The target is an anti-sigma factor antagonist from Paenibacillaceae, or possibly one domain of it. Its site combines a largely hydrophobic helical surface with neighbouring loops that carry several acidic residues.

Target sequence: MFTYRLELIGQQITVYCEGDIDIDAGDTFEEQLEPELSEASNIILNLGAVQFVDSSGIGLLIKLVQDLQEQERQVWIEQTQPEVMEVFQLLQLDEILGKDTFR

The binder is an antibody Fv, which starts as: VH: EVQLVQSGAEVKKPGSSVKVSCKASGGSFRLSFISWVRQAPGQGLEWMGVILPYTGKANYAQKFQGRVTITADESTSTAYMELSSLRSEDTAVYYCARENLVYPDEFSWGQGTLVTVSS VL: NFMLTQPHSVSESPGKTVTISCTRSSGSIRSYPVQWYQQRPGSAPTTVIYENTKRPSGVPDRFSGSIDSSSNSASLTISGLKTEDEADYYCQSHENFLIQYVFGGGTKLTVL

Co-folded model of the target and the binder:
């Protein structure tokens, strides 16, 4: 089950993601998380408590980050665990989202 | 609406090669996986391999490793499958299938390409 | 490597309900989404279920998909069977994240 909490400091929101980003996370991303990010200029996605992603979860992440980038917002992904990072590297996600997105 | 249109049927001699094309329209070609699946007469679906066009990386089923080459051309939204050293057992309908990472409801199949290998 | 095992055939009367199973031999059925395809004779397959439970536009709601972790299986359920539902049905999932596809052997549905 995917959950998150937000930390707002000025124009920056940090999203502390927890659990699995998978097929079951779609409603949470689209109906809860995305609307809450509408006012922030800088978004940090902290994946430190995310241990698993599936193909649906990768699609959700790509869509979220690309939508925010198209709105000219700055997005970074941090604290990705090794097993999840292996998936990101297999798919060359840094080529899709931009190499500077991962820090 | 996502559509996949494949090249026409082919008749080949044993030992030759065949290259089948699969042109996609609609949706994002870049974020799609394009699989090739064949079906011999009276048999089930047999996965041959997949490509992610953005990376140009293909992965093949072990049975076909060394005989199949899958490629993609982003500029024309077209994937290709080439099968070499054809045998009569390769007579089948060859399908392409598309799965999109961002829009999973865009899963679609091409119409199929009959390849007949006869002496 | 894993297999997806389906019954070879199932049959049921018009108006009744049928369930086609798809059992994963290793790894969790939840690890990757399951798709279901319908193939009528002489036609290309068409998608009837994607992402375990979802229907593409145009697929009747009498088609439903489900996952059961305890039996490590997926199921396609067709209620209100019609003679036009007579077809081969295939489940499909992945072995190595997005880069290895695995198909079940297929199930011939006969509507008597």
């Amino acid at each position: 089950m995917f959950t998150y909490r937000l930390e707002l400091i000025g124009q920056q929101i940090t999203v502390y993601c927890e659990g699995d980003i998978d097929i079951d996370a779609g409603d949470t991303f689209e109906e809860q998380l995305e609307p809450e990010l509408s006012e922030a200029s800088n978004i940090i996605l902290n994946l430190g408590a995310v241990q698993f992603v599936d193909s649906s979860g990768i699609g959700l992440l790509i869509k979220l980050v690309q939508d925010l980038q198209e709105q000219e917002r700055q997005v970074w992904i941090e604290q990705t665990q090794p097993e999840v990072m292996e998936v990101f590297q297999l798919l060359q996600l840094d080529e899709i989202l931009g190499k500077d997105t991962f820090r | 609406e996502v559509q996949l249109v494949q090249s026409g049927a082919e008749v080949k001699k044993p030992g030759s090669s065949v290259k089948v094309s699969c042109k996609a329209s609609g949706g994002s070609f870049r974020l799609s996986f394009i699989s090739w699946v064949r079906q011999a007469p009276g048999q089930g679906l047999e996965w041959m391999g997949v490509i992610l066009p953005y990376t140009g990386k293909a992965n093949y089923a072990q049975k076909f490793q060394g005989r199949v080459t899958i490629t993609a051309d982003e500029s024309t939204s077209t994937a290709y499958m080439e099968l070499s050293s054809l045998r009569s057992e390769d007579t089948a309908v060859y399908y392409c299938a598309r799965e999109n990472l961002v829009y999973p409801d865009e899963f679609s199949w091409g119409q199929g390409t009959l390849v007949t290998v006869s002496s | 490597n894993f297999m997806l095992t389906q019954p070879h055939s199932v049959s049921e009367s018009p108006g009744k309900t049928v369930t086609i199973s798809c059992t994963r031999s290793s790894g969790s059925i939840r690890s990757y989404p399951v798709q279901w395809y319908q193939q009528r004779p002489g036609s290309a397959p068409t998608t009837v279920i994607y992402e375990n439970t979802k229907r593409p536009s145009g697929v009747p709601d009498r088609f439903s998909g489900s996952i059961d972790s305890s039996s490590n299986s997926a199921s396609l359920t067709i209620s209100g069977l019609k003679t036009e539902d007579e077809a081969d049905y295939y489940c499909q999932s992945h072995e190595n994240f997005l880069i290895q596809y695995v198909f079940g052997g297929g199930t011939k549905l006969t509507v008597l």

Numbering is sequential along each chain. Binder residues are marked VH or VL, and unmarked residues belong to the target. All structures and binding outcomes here are computer predictions, not measurements.

At the start, VH meets the helical residues I62, K63, E95 and I96 and the loop residue Q92. VL covers I23 and D54 in the loops, along with S55, S56, I58, V87, L90 and L91 in the helices. Each round modifies the reference, meaning the best design so far, and is compared with it.

Round 1 makes the replacement VH L101V in CDR-H3, where the leucine only grazes S55, G59 and I62. The variant ranks far worse and is dropped. It has no reliable bound structure, but a shorter, β-branched side chain may fail to reach the helix or may distort the loop.

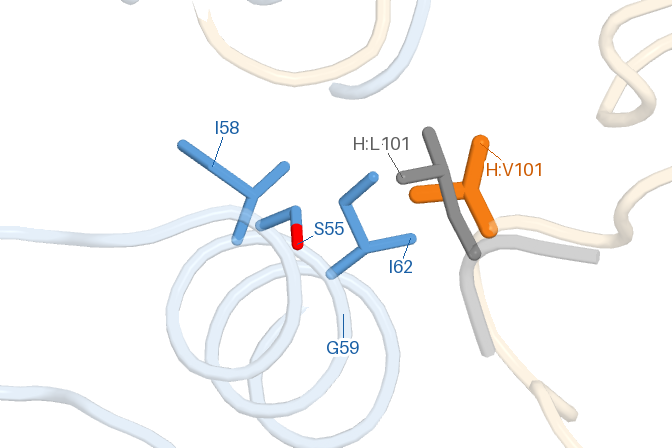
VH L101V is shown with S55, I58, G59 and I62, with the old side chain gray, the new one orange and target residues blue. Each close-up shows one of several predicted models, with close polar atoms joined by dashes; the discussion ignores those that don't recur across predictions.

Round 2 combines VH F107H + VL S31R + VL F97P. VH F107 has no consistent contact, VL S31 brushes F52 and D54, and VL F97 in CDR-L3 lies against D54, S55, I58, V87 and L91. Predicted affinity is higher, and this becomes the reference. VL R31 forms a salt bridge with D20 and rests on F52, VL P97 keeps only S55, and VH H107 stays clear of the target. VL I99 loses its packing against L90. Charge pairing or a stiffer CDR-L3 could outweigh the lost hydrophobic contact, though no single replacement can be credited.

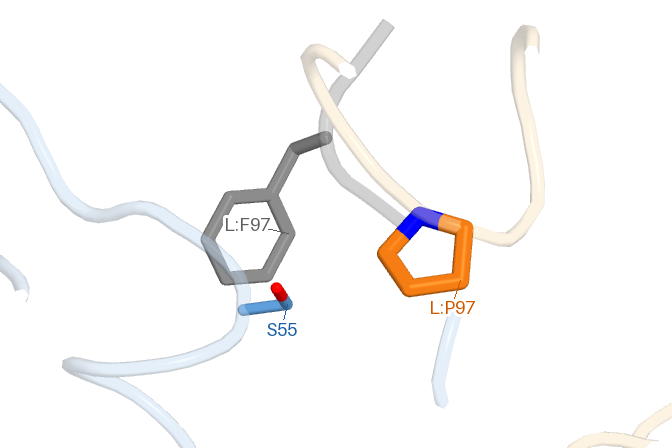
VL F97P is shown beside S55, with the old binder laid onto the new pose.

Round 3 tries VH L101H + VL Y32W + VL N96L. In the reference, VH L101 sits against I58 and I62, VL Y32 meets F52, and VL N96 skims V87 and L90. The result is a far poorer predicted binder and is set aside. No dependable pose emerges. A polar histidine facing isoleucines is a plausible cause, but the other replacements may contribute.

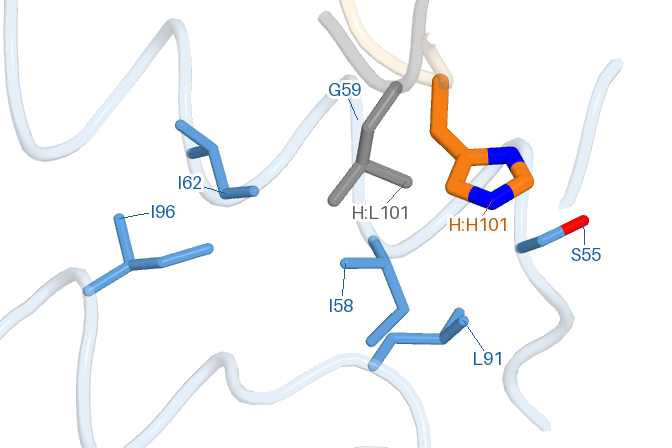
VH L101H is shown among S55, I58, G59, I62, L91 and I96.

Round 4 introduces VH L31F + VL R30H + VL R31Y. VH L31 contacts I96, while in CDR-L1, VL R30 pairs with D24 and VL R31 pairs with D20 and leans on F52. This design is predicted to bind far worse, so the reference stands. It cannot be placed on the target with confidence. Removing both arginines probably spoils the charge match with the acidic loop, although the bulkier VH F31 may also matter.

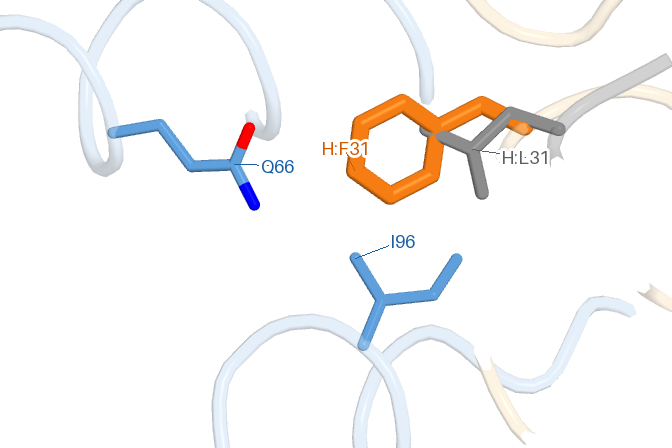
VH L31F is shown near Q66 and I96.

Round 5 tests VH Y54I + VH V102I + VL R31S. VH Y54 in CDR-H2 lies along E95 and I96 and hydrogen-bonds to the E95 backbone. VH V102 touches I62 and K63, and VL R31 engages D20 and F52. The set is predicted to be very damaging and is discarded. With separate patches altered and no trustworthy complex, the cause remains open.

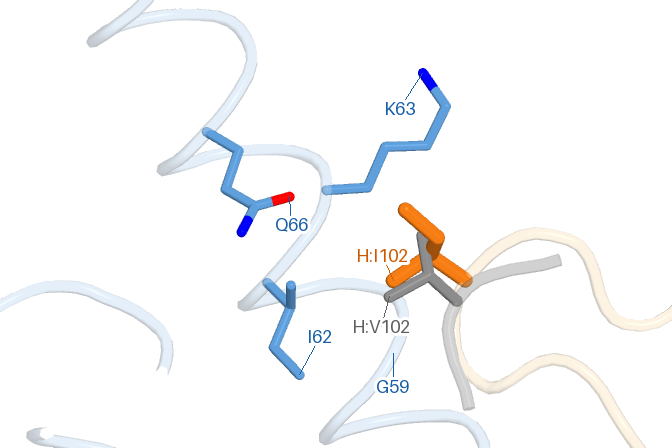
VH V102I is shown with G59, I62, K63 and Q66.

Round 6 makes VL H94L, at a CDR-L3 histidine that only just reaches S55. It ranks worse and is not kept. The pose is uncertain, but this position near a serine may suit a polar side chain better than a purely hydrophobic one.

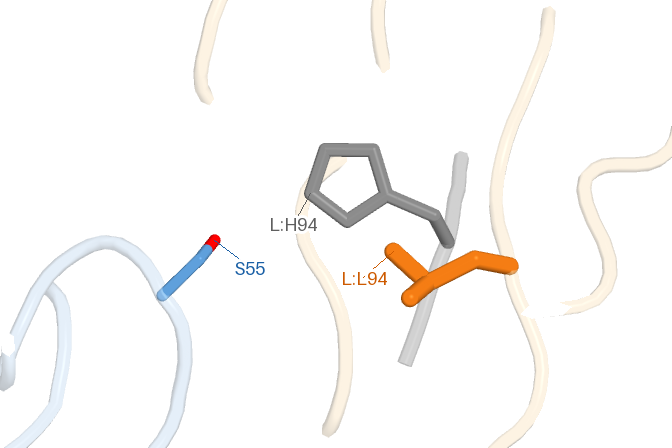
VL H94L is shown beside S55, with the variant laid onto the earlier design's pose.

Round 7 applies VH Y54R + VH L101F + VH V102I. The tyrosine contacts E95 and I96, the leucine I58 and I62, and the valine I62 and K63. Predicted affinity is far lower, and the reference is unchanged. There is no reliable structure to inspect. Larger CDR-H3 side chains might crowd the helix around I62, and arginine might sit poorly beside I96.

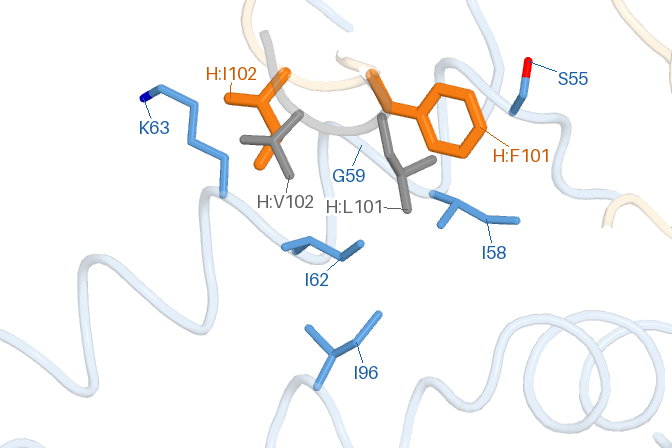
VH L101F + VH V102I are shown with S55, I58, G59, I62, K63 and I96.

Round 8 tries VL L98K, replacing a leucine that nestles against L90 and L91. The change is predicted to be tolerated, ranking about the same, and the leucine stays. The lysine only grazes L90, while VH L101 gains contact with G59 and VL N96 with D54. These adjustments may offset the lost packing.

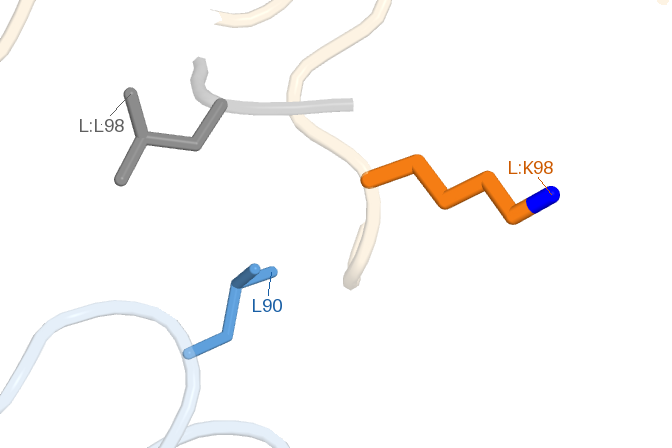
VL L98K is shown beside L90, with the old binder laid onto the new pose.

Round 9 combines VH Y54V + VL P56L + VL I99T. VH Y54 touches E95 and I96 and bonds to the E95 backbone, VL P56 has no regular contact, and VL I99 brushes L90. The variant is a better predicted binder and becomes the reference. VH V54 keeps only I96, VL L56 remains out of contact, and VL T99 still brushes L90. The hydrogen bond to E95 thus appears dispensable, but the contacts do not explain the gain.

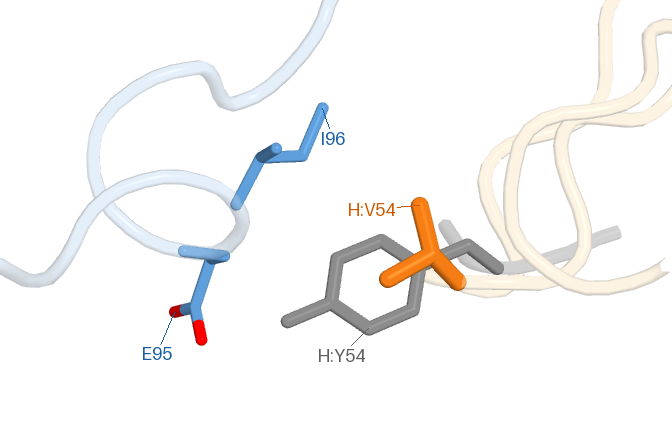
VH Y54V is shown with E95 and I96.

Round 10 makes VH F33V in CDR-H1, where the phenylalanine presses on L91. This design ranks far better and is carried forward. The valine has no consistent contact of its own, but VH Y103 now meets K63 and VL P97 meets D54, while VH L31 leaves I96. Removing the bulky ring probably lets the surrounding loops settle more favorably, a reminder that a residue in contact can still be in the way.

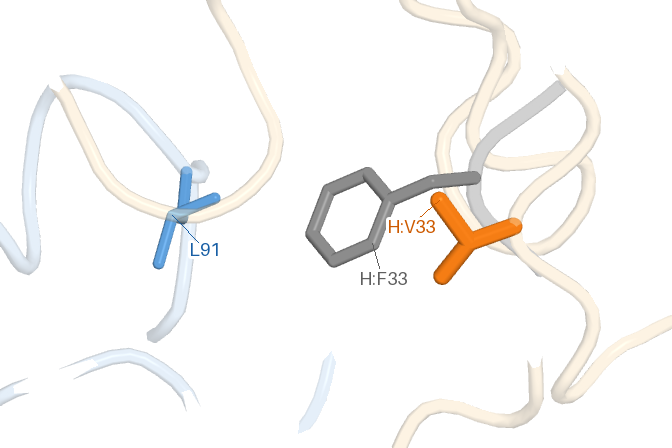
VH F33V is shown beside L91.

Round 11 tests VL P33Y, at a CDR-L1 proline lying against I23 and D54. It is predicted to bind worse, and the proline is retained. The tyrosine packs against I23, D54 and S56 and hydrogen-bonds to D54 and the I23 backbone. However, the bond from VL E51 to S56 disappears, as do the contacts of VH Y103 with K63 and VL P97 with D54. The large ring seems to win local contacts at the expense of the wider fit.

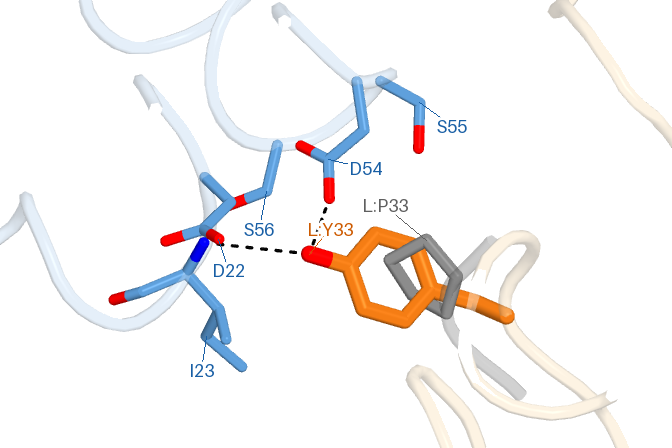
VL P33Y is shown among D22, I23, D54, S55 and S56.

Round 12 introduces VH K57A. This CDR-H2 lysine hydrogen-bonds to the L90 backbone and lies along Q92. Predicted affinity is about the same, so the reference holds. Alanine scarcely reaches either residue, but VH T55 gains a hydrogen bond to Q92, VL Y32 meets F52, and VL P97 trades D54 for L91. These shifts may compensate for the missing lysine.

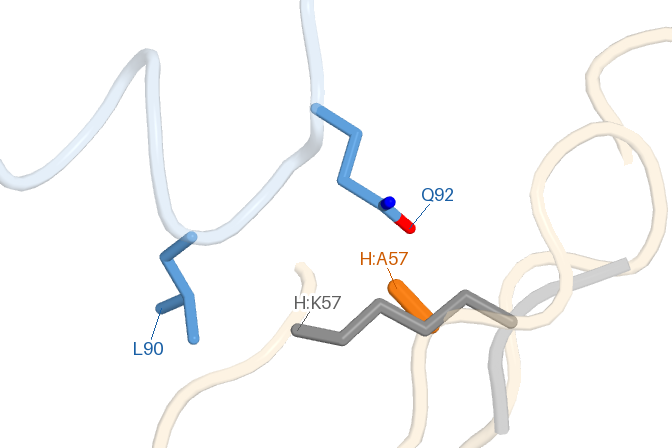
VH K57A is shown with L90 and Q92.

Round 13 applies VL R31M + VL E51N + VL L98V. By now VL R31 rests on F52 without its salt bridge. VL E51 in CDR-L2 touches I23 and bonds to S56, and VL L98 contacts S55 and L91. The combination ranks far worse and is dropped. The new residues preserve these contacts, except that VL V98 misses S55. Elsewhere, VH Y103 loses K63 and VL P97 loses D54. Shorter side chains or altered charges may shift the fit, but the contacts only partly explain so large a fall.

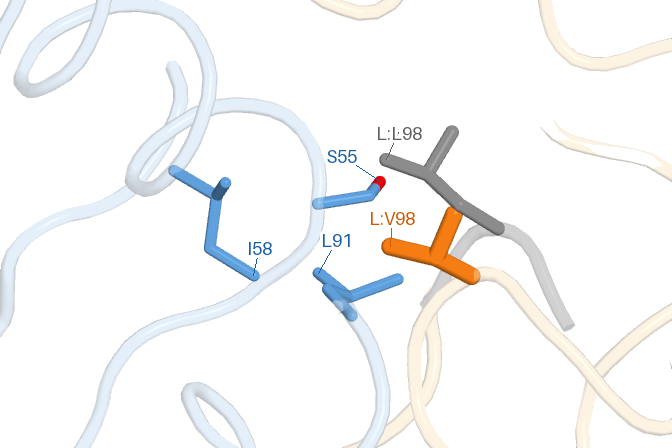
VL L98V is shown with S55, I58 and L91.

Round 14 makes VL P97W, where the proline sits against D54, S55 and V87. The replacement is predicted to be severely damaging and is not adopted. Tryptophan keeps S55 and reaches I58 and L91, but gives up D54 and V87, and VH Y103 leaves K63. Phenylalanine was also absent from the better design of round 2, so a compact residue that constrains the loop probably suits this position more than an aromatic one.

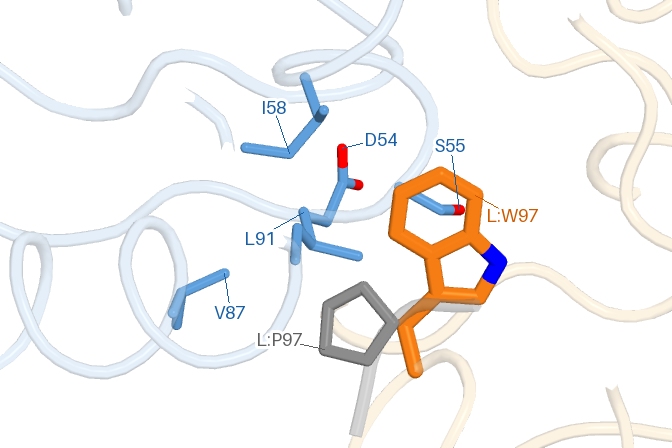
VL P97W is shown among D54, S55, I58, V87 and L91.

Round 15 tries VH K57A + VL R31Y + VL T99K. VH K57 engages L90 and Q92, VL R31 lies on F52, and VL T99 skims L90 and L91. This is a poorer predicted binder, leaving the reference in place. VL Y31 keeps F52, VH A57 grazes L90 and Q92, and VL K99 grazes L90. VH T55 bonds to Q92 and VL L98 gains L90, while VL P97 swaps D54 for L91 and VH Y103 loses K63. Since VH K57A alone is tolerated, the VL replacements are the likelier cause.

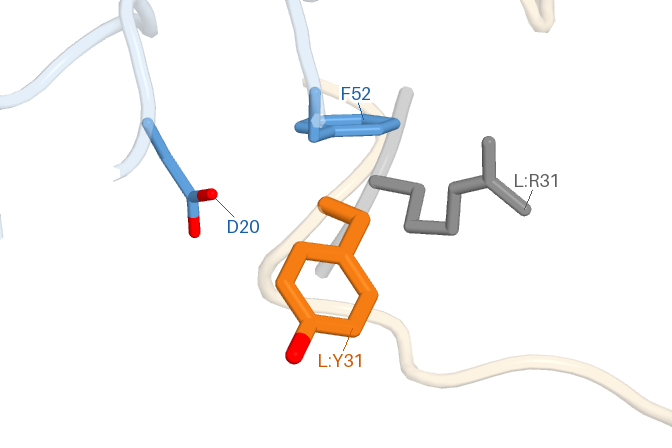
VL R31Y is shown with D20 and F52.

Round 16 combines VH L31F + VH D105E + VL H94N. VH L31 lightly touches Q66, VH D105 has no stable contact, and VL H94 brushes S55. Predicted affinity is lower, and the set is discarded. VH F31 packs against I62 and Q66, while neither VH E105 nor VL N94 holds a contact. VH T55 bonds to Q92, and VH Y103 loses K63. The added ring may displace CDR-H3 from the helix, though its effect is not isolated.

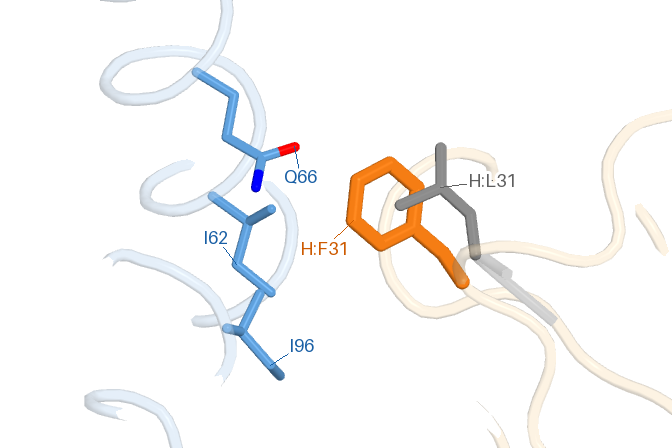
VH L31F is shown with I62, Q66 and I96.

Round 17 tests VH K57A + VL R31Y + VL H94D. The lysine contacts L90 and Q92, the arginine F52, and the histidine, faintly, S55. The design ranks about level with the reference and does not replace it. VL Y31 keeps F52, VH A57 and VL D94 just reach Q92 and S55 respectively, and VL T99 closes onto L90. This suggests that VL T99K, a charge beside leucines, is the liability in round 15, unless VL H94D compensates here.

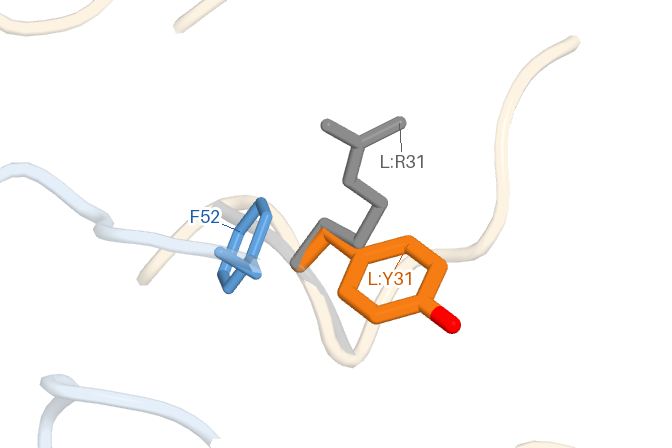
VL R31Y is shown beside F52.

The best design overall is that of round 10, which is predicted to bind far better than the start and has a confidently modelled interface. It carries VH F33V + VH Y54V + VH F107H + VL S31R + VL P56L + VL F97P + VL I99T.

Final sequence: VH: EVQLVQSGAEVKKPGSSVKVSCKASGGSFRLSVISWVRQAPGQGLEWMGVILPVTGKANYAQKFQGRVTITADESTSTAYMELSSLRSEDTAVYYCARENLVYPDEHSWGQGTLVTVSS VL: NFMLTQPHSVSESPGKTVTISCTRSSGSIRRYPVQWYQQRPGSAPTTVIYENTKRLSGVPDRFSGSIDSSSNSASLTISGLKTEDEADYYCQSHENPLTQYVFGGGTKLTVL

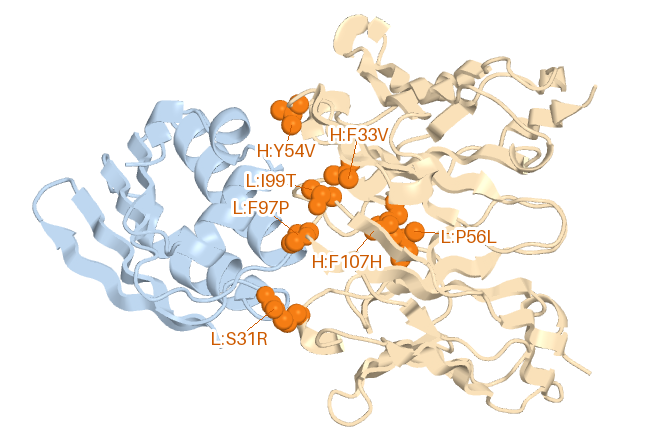
The whole final complex is shown with the target pale blue, the binder pale orange and the side chains that differ from the start as orange spheres.

Against this target, the predictions favor modest hydrophobic side chains on the helices: VH L101 and VH V102 at I62, VH V54 and neighbouring VH T55 at I96, and VL L98 at L91, although lysine is tolerated at that last position in an earlier design. VH Y103 lies against K63, a contact lost in every poorer variant after round 10. Around I23, D54 and S55 they favor the compact VL P33 and VL P97, with VL E51 hydrogen-bonding to S56. VL position 31 suits a long or aromatic side chain over F52, VL position 94 appears to prefer a polar one, and VH K57 can be spared.

The predictions argue against large aromatic rings at VH position 33 and VL positions 33 and 97, and against replacing VH L101. Less certainly, they disfavor removing both CDR-L1 arginines that face the acidic loop or placing lysine at VL position 99. Above all, they favor side chains that let the loops fit the target together, even when a larger residue would make more contacts of its own.